User: How does a small helical protein grip a surface that mixes bare aromatic and aliphatic side chains with a cluster of acids? The greasy patches call for close packing and the acids call for positive charge, yet a binder that is merely sticky or merely basic may serve neither. The target is a bacterial flavodoxin, one of the small electron-transfer proteins that carry a flavin cofactor, and the binder is a 77-residue minibinder.
Target: MDKVGIFYGSTTGDTETIAMSLASQLKNYDVDVYNVNSAAKEDVEAYDNLILASSTWGLGELQSDWIDFIEELKEVDLKNKKIALVGTGDQDMYADTFVDAIGIIYEELKASEAEFVGHYPSDTYDFSDSRALVDEKLIGLAIDNTNQSDLTETRIEEWCQGLF
Starting binder: MTPKELRDPLELIQDRISREAVRRPNGGGLEELARELLAGYAGELTPEDAAEIMAILRIQIARYERRQARKRAEAAQ

The predicted pose of the binder on its target:
Amino acid sequence: MDKVGIFYGSTTGDTETIAMSLASQLKNYDVDVYNVNSAAKEDVEAYDNLILASSTWGLGELQSDWIDFIEELKEVDLKNKKIALVGTGDQDMYADTFVDAIGIIYEELKASEAEFVGHYPSDTYDFSDSRALVDEKLIGLAIDNTNQSDLTETRIEEWCQGLF
Amino acid sequence: MTPKELRDPLELIQDRISREAVRRPNGGGLEELARELLAGYAGELTPEDAAEIMAILRIQIARYERRQARKRAEAAQ
């Protein structure tokens, strides 16, 4: 079975919960889940298929553990790897910076020659602005369990189909 | 104080504000809540760091309240 590595950063546990749901949805894969606070670049090197998951905090900034981990990730040869992005946030309270963290991760890694997969439609959300918008699509899956928890299961199921 | 030490209190307070905002459909009281939560960190933050966090929270709460007021006005049409 092909392997997937999920690397998540979570301050409150919400993004960890989403990472576990994604692992459970990817039934055709051997899925390993890492908290970035205890992962190293060598863990990333073991996978050709990567899911990178982060919440957004501050004024549109990376979750605190991701700040350190992104620098390790830049040292990995990501050529021939597929990277899918997942952001968690509150599109209503933090409408001007919704899921900005995955936009930051994308910008930091786009020169790496990795193949970014899993762009997701933006039309079922209601936010003002996001760094994750590219050509009117989100560059990854956005999850809002504060305002749209009833859509989370369907979004995960749809997004995981044909992801890699 | 390291960036991580400043960011963790901010992130935890932002989460509490987010969770409380959905329980207040007409808004109000979020700035007072932010101030109370921040006061709980008095032994861990300098006054300057606390003021910086509070400034961020005020910006976010003000933007949120303006957005909610606009939505209510649109729903009334």
What does the site look like before any edit?

Model: The target offers Trp57, Leu59, Ile67, Met93 and Tyr94 as packing surfaces, with Asp14, Glu61, Asp65, Asp68, Asp92, Asp96 and Asp126 as the acids around them. The binder's helix 1 runs past Trp57, Ser64 and Asp90, while its helix 3 covers Leu59 and sets Arg63, Arg67 and Lys71 among the target's Asp92, Asp96 and Asp126. Everything here, structures and effects alike, comes from computational prediction scored at the binding interface, not from measurement. The starting binder is the first reference.

User: Take a candidate with two edits, Asp15 to Arg on helix 1 and Arg63 to Ala on helix 3. How does it fare?

Model: The pair is predicted to be strongly harmful, so the reference stays as it is. Binder Asp15 packs on the target's Thr12 and Trp57 but sits near Asp14, a like charge. Arg15 keeps the packing, forms a salt bridge with Asp14 and adds a hydrogen bond to Thr146. At the other site, Arg63 has a salt bridge with the target's Asp96, and Ala63 holds no lasting contact. The loss of that charge pair may outweigh the gains at position 15, but the two edits come together and neither can be blamed alone.

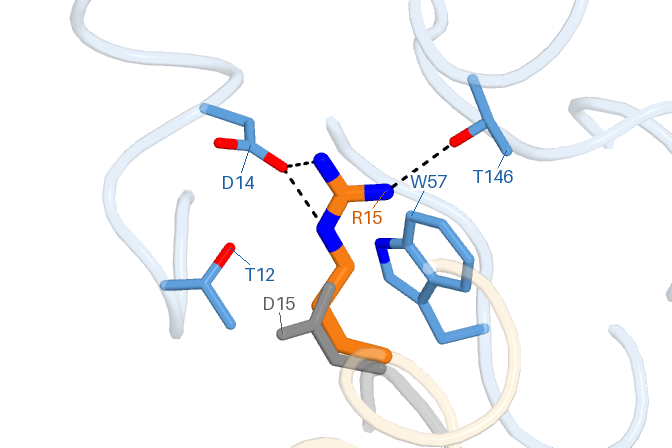
Asp15 to Arg, with the old side chain gray, the new one orange and the target's Thr12, Asp14, Trp57 and Thr146 blue. Here and below, any dashes link polar atoms that lie close in one sampled model; the description keeps to bonds found in a majority of the models.

User: Next, a single edit near the end of helix 3: Lys71 to Arg. The positive charge is kept. Is that enough?

Model: No, the candidate is predicted to bind much worse, and the reference is unchanged. Lys71 makes salt bridges with two target acids, Asp92 and Asp126. With Arg71 the model cannot place the binder reliably, so there are no new contacts to read. Since the charge is the same, charge alone cannot explain the drop; the bulkier Arg head group may fit less well between these acids.

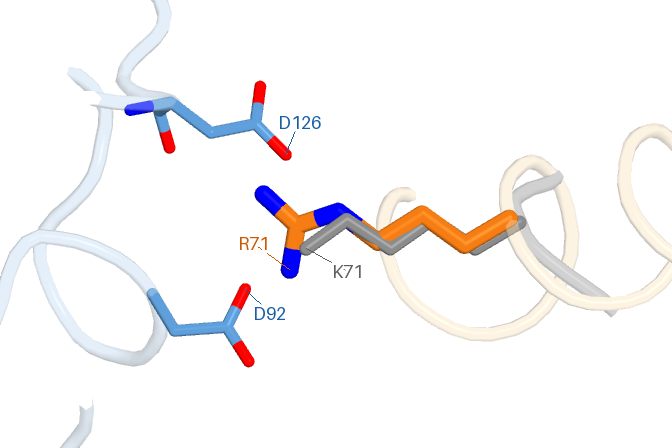
Lys71 to Arg, laid onto the earlier design's pose, near the target's Asp92 and Asp126.

User: What about Arg63 to His, also on helix 3, as the only edit?

Model: It is strongly disfavored by the calculation, and the reference holds. Arg63 is the residue that pairs with the target's Asp96. The variant has no dependable predicted pose, so what His63 would touch is unknown. A likely reason is that His is shorter than Arg and mostly uncharged at neutral pH, which makes it a weak partner for an acid.

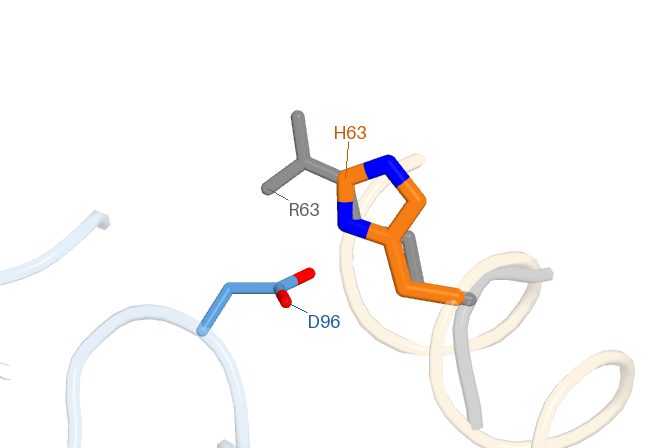
Arg63 to His, laid onto the earlier design's pose, near the target's Asp96.

User: Now Arg23 to His, toward the end of helix 1. Does swapping a basic residue here matter?

Model: The predicted effect is positive, and this candidate becomes the new reference, carrying His23. Neither Arg23 nor His23 has a steady contact with the target. The one change listed is elsewhere: the binder's Met1 now packs on the target's Ile67. Nothing at position 23 itself explains the gain.

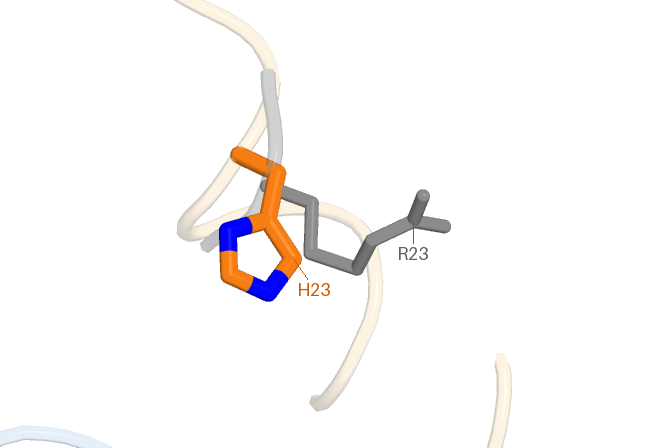
Arg23 to His, at a position with no target residue close enough to be drawn.

User: On that reference, consider Ser18 to Asn on helix 1, one small polar residue for a slightly larger one.

Model: This candidate is inferior by the score, and by a wide margin, so His23 alone is carried on. Ser18 hydrogen-bonds to the target's Asp90 and packs against it. Asn18 yields no trustworthy pose. Asn is polar too, so the extra size is the more likely problem, as if this spot had little room to spare.

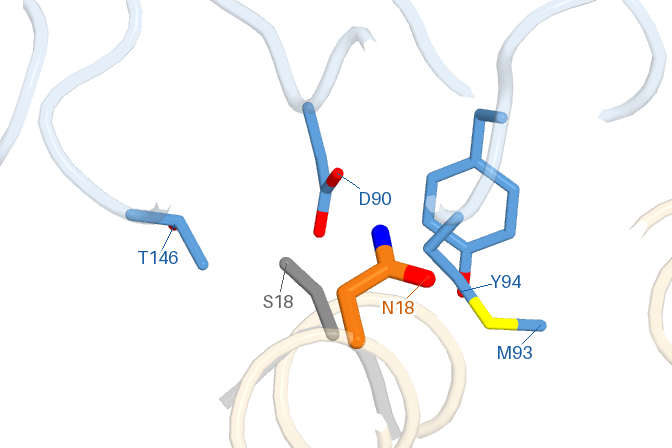
Ser18 to Asn, laid onto the earlier design's pose, near the target's Asp90, Met93, Tyr94 and Thr146.

User: And Ala73 to Arg, at the far end of helix 3? It adds a positive charge to a binder facing many acids.

Model: The edit is predicted to be harmless, with next to no change either way, and it is not carried forward. Ala73 has no steady contact with the target, and neither does Arg73. A positive charge probably does little when it has no acid within reach.

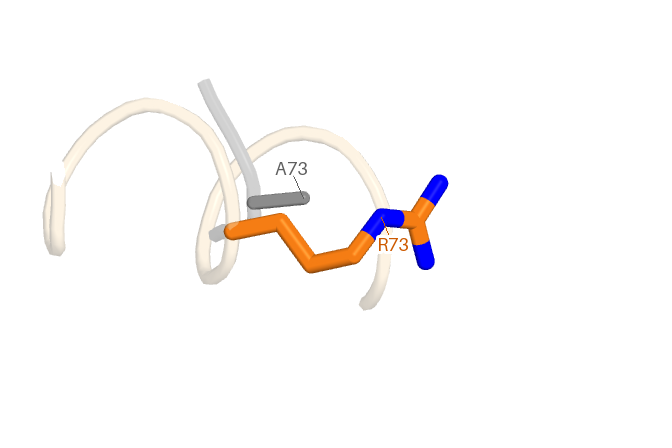
Ala73 to Arg, at a position with no target residue close enough to be drawn.

User: Lys71 to Arg comes up again, this time with His23 in the background. Does the new context change the answer?

Model: It does not: the edit is again predicted to be very harmful, and the reference stays put. Lys71 still bridges the target's Asp92 and Asp126 beforehand, and Arg71 again leaves the model without a firm placement. The same result in two backgrounds makes a poor fit for the larger head group a more plausible reading, though still an inference.

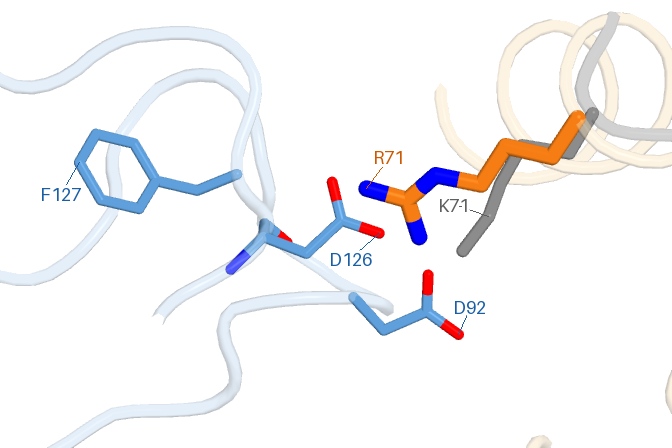
Lys71 to Arg on the His23 background, laid onto the earlier design's pose, near the target's Asp92, Asp126 and Phe127.

User: Turn to the middle of helix 1: Glu11 to Asp, the same charge on a shorter side chain.

Model: By the score it is neither superior nor inferior to any real degree, so Glu11 stays in the reference. Glu11 hydrogen-bonds to the target's Thr11, packs on Trp57 and reaches the backbone of Ser64. Asp11 keeps the Thr11 bond and the Trp57 packing but loses the link to Ser64, as a shorter side chain might. Meanwhile the binder's Arg7 gains a salt bridge with the target's Glu61 and a hydrogen bond to the backbone of Leu62, which may offset the loss.

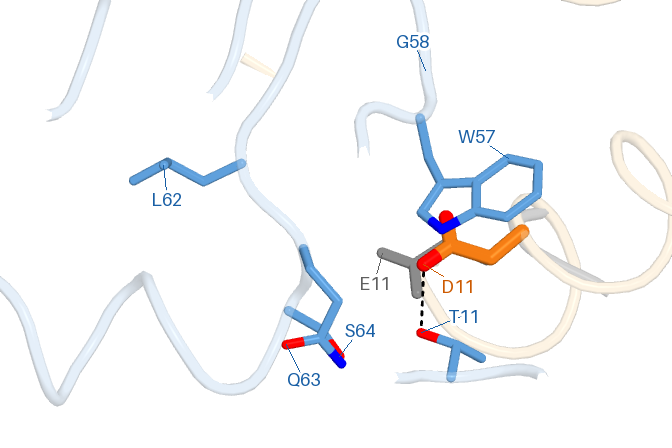
Glu11 to Asp, near the target's Thr11, Trp57, Gly58, Leu62, Gln63 and Ser64.

User: Here is a double edit: Met1 to Leu at the N-terminus, with Lys71 to Glu on helix 3.

Model: The pair is predicted to bind worse, and the reference remains. Met1 packs on the target's Ile67, whereas Leu1 finds no steady contact. Lys71 trades its two salt bridges for Glu71, which sits close to Asp92 with the same charge. Thr2 also loses its hydrogen bonds to Glu61, and Arg67 loses its bond to Ser128, while Ile56 gains packing on Gly58. Like charges repelling at position 71 probably contribute, but the pair does not separate the two edits.

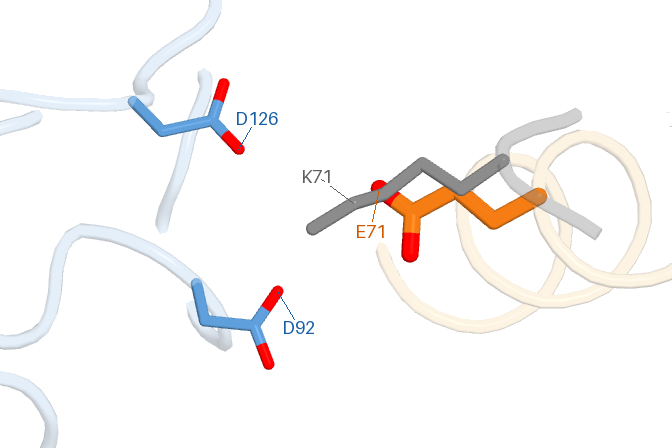
Lys71 to Glu, from the candidate that also has Met1 to Leu, near the target's Asp92 and Asp126.

User: Another pair: Leu12 to Met on helix 1 and Arg63 to His on helix 3.

Model: This one is heavily disfavored by the calculation, so neither edit is kept. Leu12 has only a light contact with the target's Thr11 and Thr12, while Arg63 both packs on Asp96 and forms a salt bridge with it. The variant has no reliable pose. Arg63 to His caused a similar drop by itself, so losing the charge on Asp96 may account for much of this one; the effect of Met12 stays unknown.

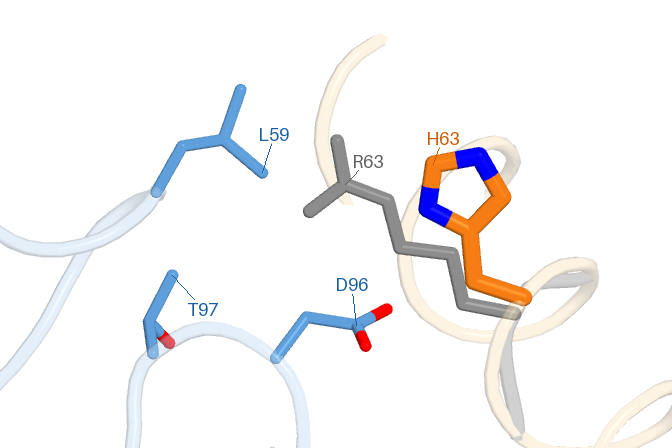
Arg63 to His, from the candidate that also has Leu12 to Met, laid onto the earlier design's pose near the target's Leu59, Asp96 and Thr97.

User: Does a larger greasy side chain help on helix 1, with Ala21 to Leu?

Model: The predicted effect is close to neutral, and Ala21 stays. Ala21 only grazes the target's Met93, and Leu21 packs on it properly, as a bigger nonpolar side chain can. In the same model, however, Lys71 loses its salt bridge with Asp92. The gain and the loss may roughly cancel.

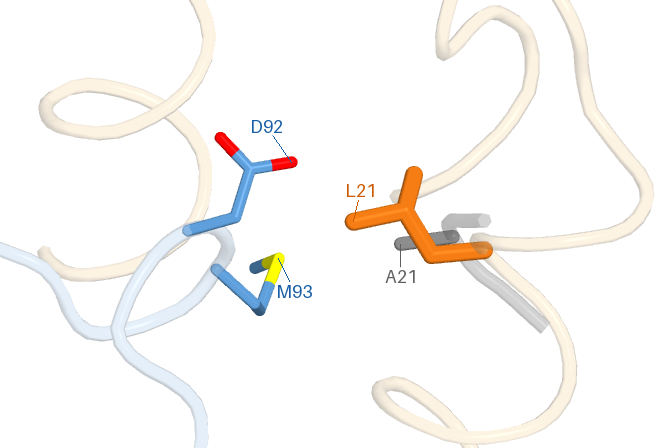
Ala21 to Leu, near the target's Asp92 and Met93.

User: Next, Met1 to His at the N-terminus together with Tyr64 to Trp on helix 3.

Model: Together they are predicted to bind far worse, and the reference is untouched. Trp64 still packs on the target's Asp92 and Met93, just as Tyr64 does. His1 loses the packing of Met1 on Ile67, perhaps because it is more polar. Further away, Arg7 no longer packs on Ser64, Glu11 loses its bond to the Ser64 backbone, and Ile59 lifts off Leu59. Which edit sets this off cannot be told from the pair.

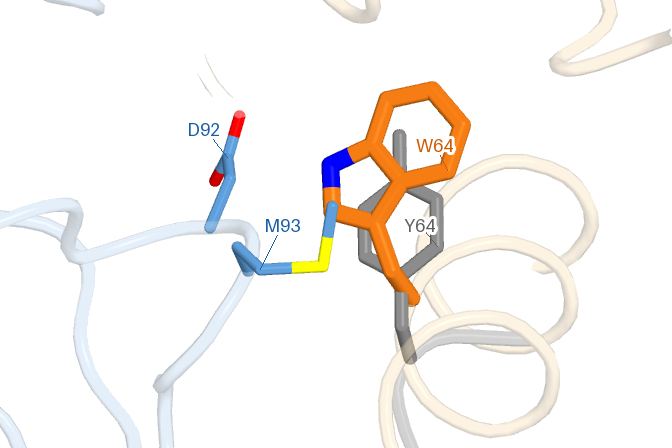
Tyr64 to Trp, from the candidate that also has Met1 to His, near the target's Asp92 and Met93.

User: Lys71 to Glu returns, now without a companion. What does it do alone?

Model: Alone, it is predicted to be severely harmful, so Lys71 stays. The salt bridges to the target's Asp92 and Asp126 are at stake, and Glu71 gives no confident placement. Reversing the charge beside two acids is the simplest explanation.

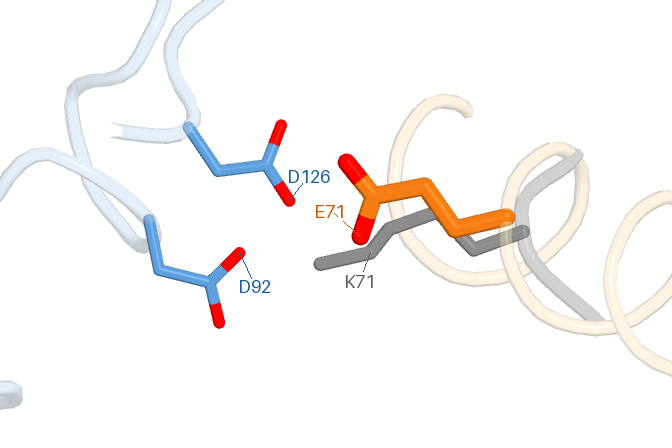
Lys71 to Glu as a single edit, laid onto the earlier design's pose, near the target's Asp92 and Asp126.

User: Back to position 11, with Glu11 to Ala. This removes the charge and the hydrogen bonding of the side chain altogether.

Model: The candidate is superior by the score and becomes the new reference, with His23 and Ala11. Glu11's hydrogen bonds to the target's Thr11 and the Ser64 backbone disappear, while Ala11 packs on Thr11 and Trp57. Nearby, Lys4 now packs on Ile67 and Arg7 packs on and pairs with Glu61, though Met1 lets go of Ile67. Dropping a negative charge that faces an acid-rich target may help, which also fits the flat result for Asp11, where the charge remained.

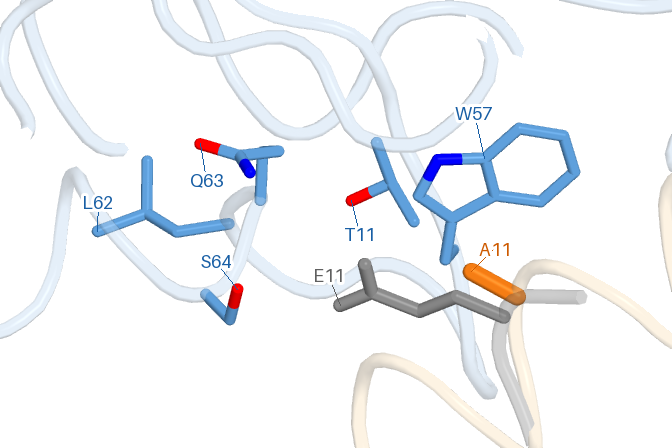
Glu11 to Ala, near the target's Thr11, Trp57, Leu62, Gln63 and Ser64.

User: On that reference, try Gln60 to His with Glu65 to Gln, both on helix 3.

Model: The pair is predicted to be helpful, and both edits are carried forward. His60 repeats the listed contacts of Gln60: a hydrogen bond to the backbone of the target's Gly58 and packing on Leu59 and Tyr94. Position 65 has no steady contact before or after. Elsewhere, Ala21 gains packing on Met93, but Lys4 loses Ile67 and Arg7 loses its contacts with Glu61. These contacts do not explain the improvement, and the credit cannot be divided between the edits.

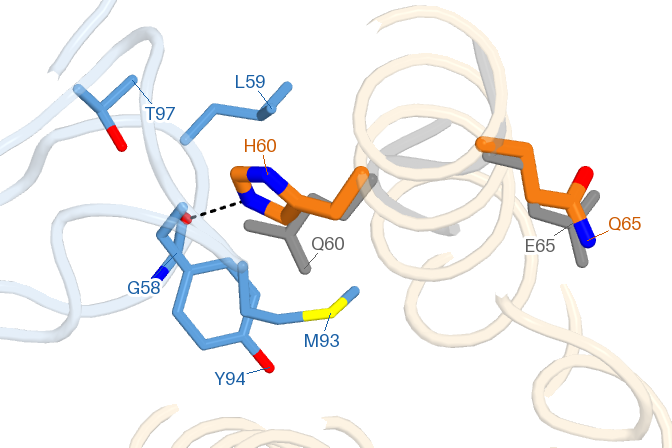
Gln60 to His and Glu65 to Gln, near the target's Gly58, Leu59, Met93, Tyr94 and Thr97.

User: Which design stands best at the end, and how does it compare with the start?

Model: The last reference does, with Arg23 to His, Glu11 to Ala, Gln60 to His and Glu65 to Gln. It is predicted to bind far better than the starting binder, with a confidently modelled interface. Whether it binds in reality is unknown.
Final binder: MTPKELRDPLALIQDRISREAVHRPNGGGLEELARELLAGYAGELTPEDAAEIMAILRIHIARYQRRQARKRAEAAQ

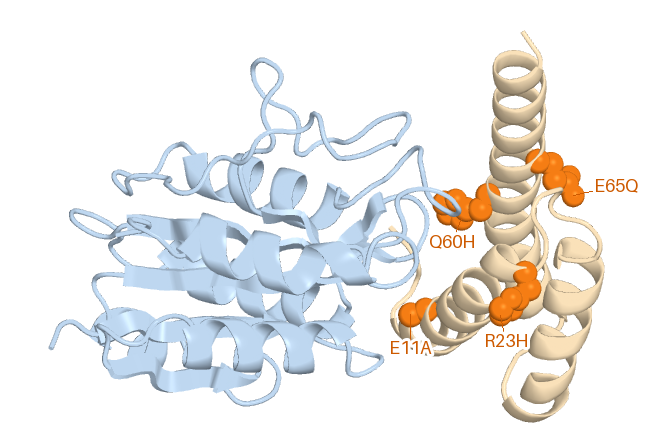
The whole final complex, with the target pale blue, the binder pale orange and the side chains that differ from the start shown as orange spheres.

User: So what does this target want from a binder?

Model: The predictions favor a helix 3 with well-placed positive charge. At position 71 they favor Lys, facing the target's Asp92 and Asp126: Arg fails twice and Glu fails alone, so both the charge and the particular side chain seem to matter. At 63 they favor Arg beside Asp96; His does badly alone, and Ala does badly in a pair. Arg67, never edited, keeps its salt bridges to Asp92 and Asp126 in the final model.

On helix 1, position 18 favors a small polar residue, since Ser beats the larger Asn next to Asp90. Position 11, against Thr11 and Trp57, favors small, uncharged Ala over Glu, with Asp no better than Glu. Position 21 accepts Ala or Leu against Met93. For the packing around Leu59 and Tyr94, His60 is favored only as a partner of Gln65.

Some questions stay open. His23 is favored without a contact to explain it, Arg73 adds nothing noticeable, and positions 1, 12, 15 and 64 were changed only in pairs, so their own preferences are unsettled. What to avoid is clearer: acids facing the target's acids, lost or swapped charges at 63 and 71, and extra bulk at 18. A new contact is no guarantee either, because gains in one place often come with losses in another.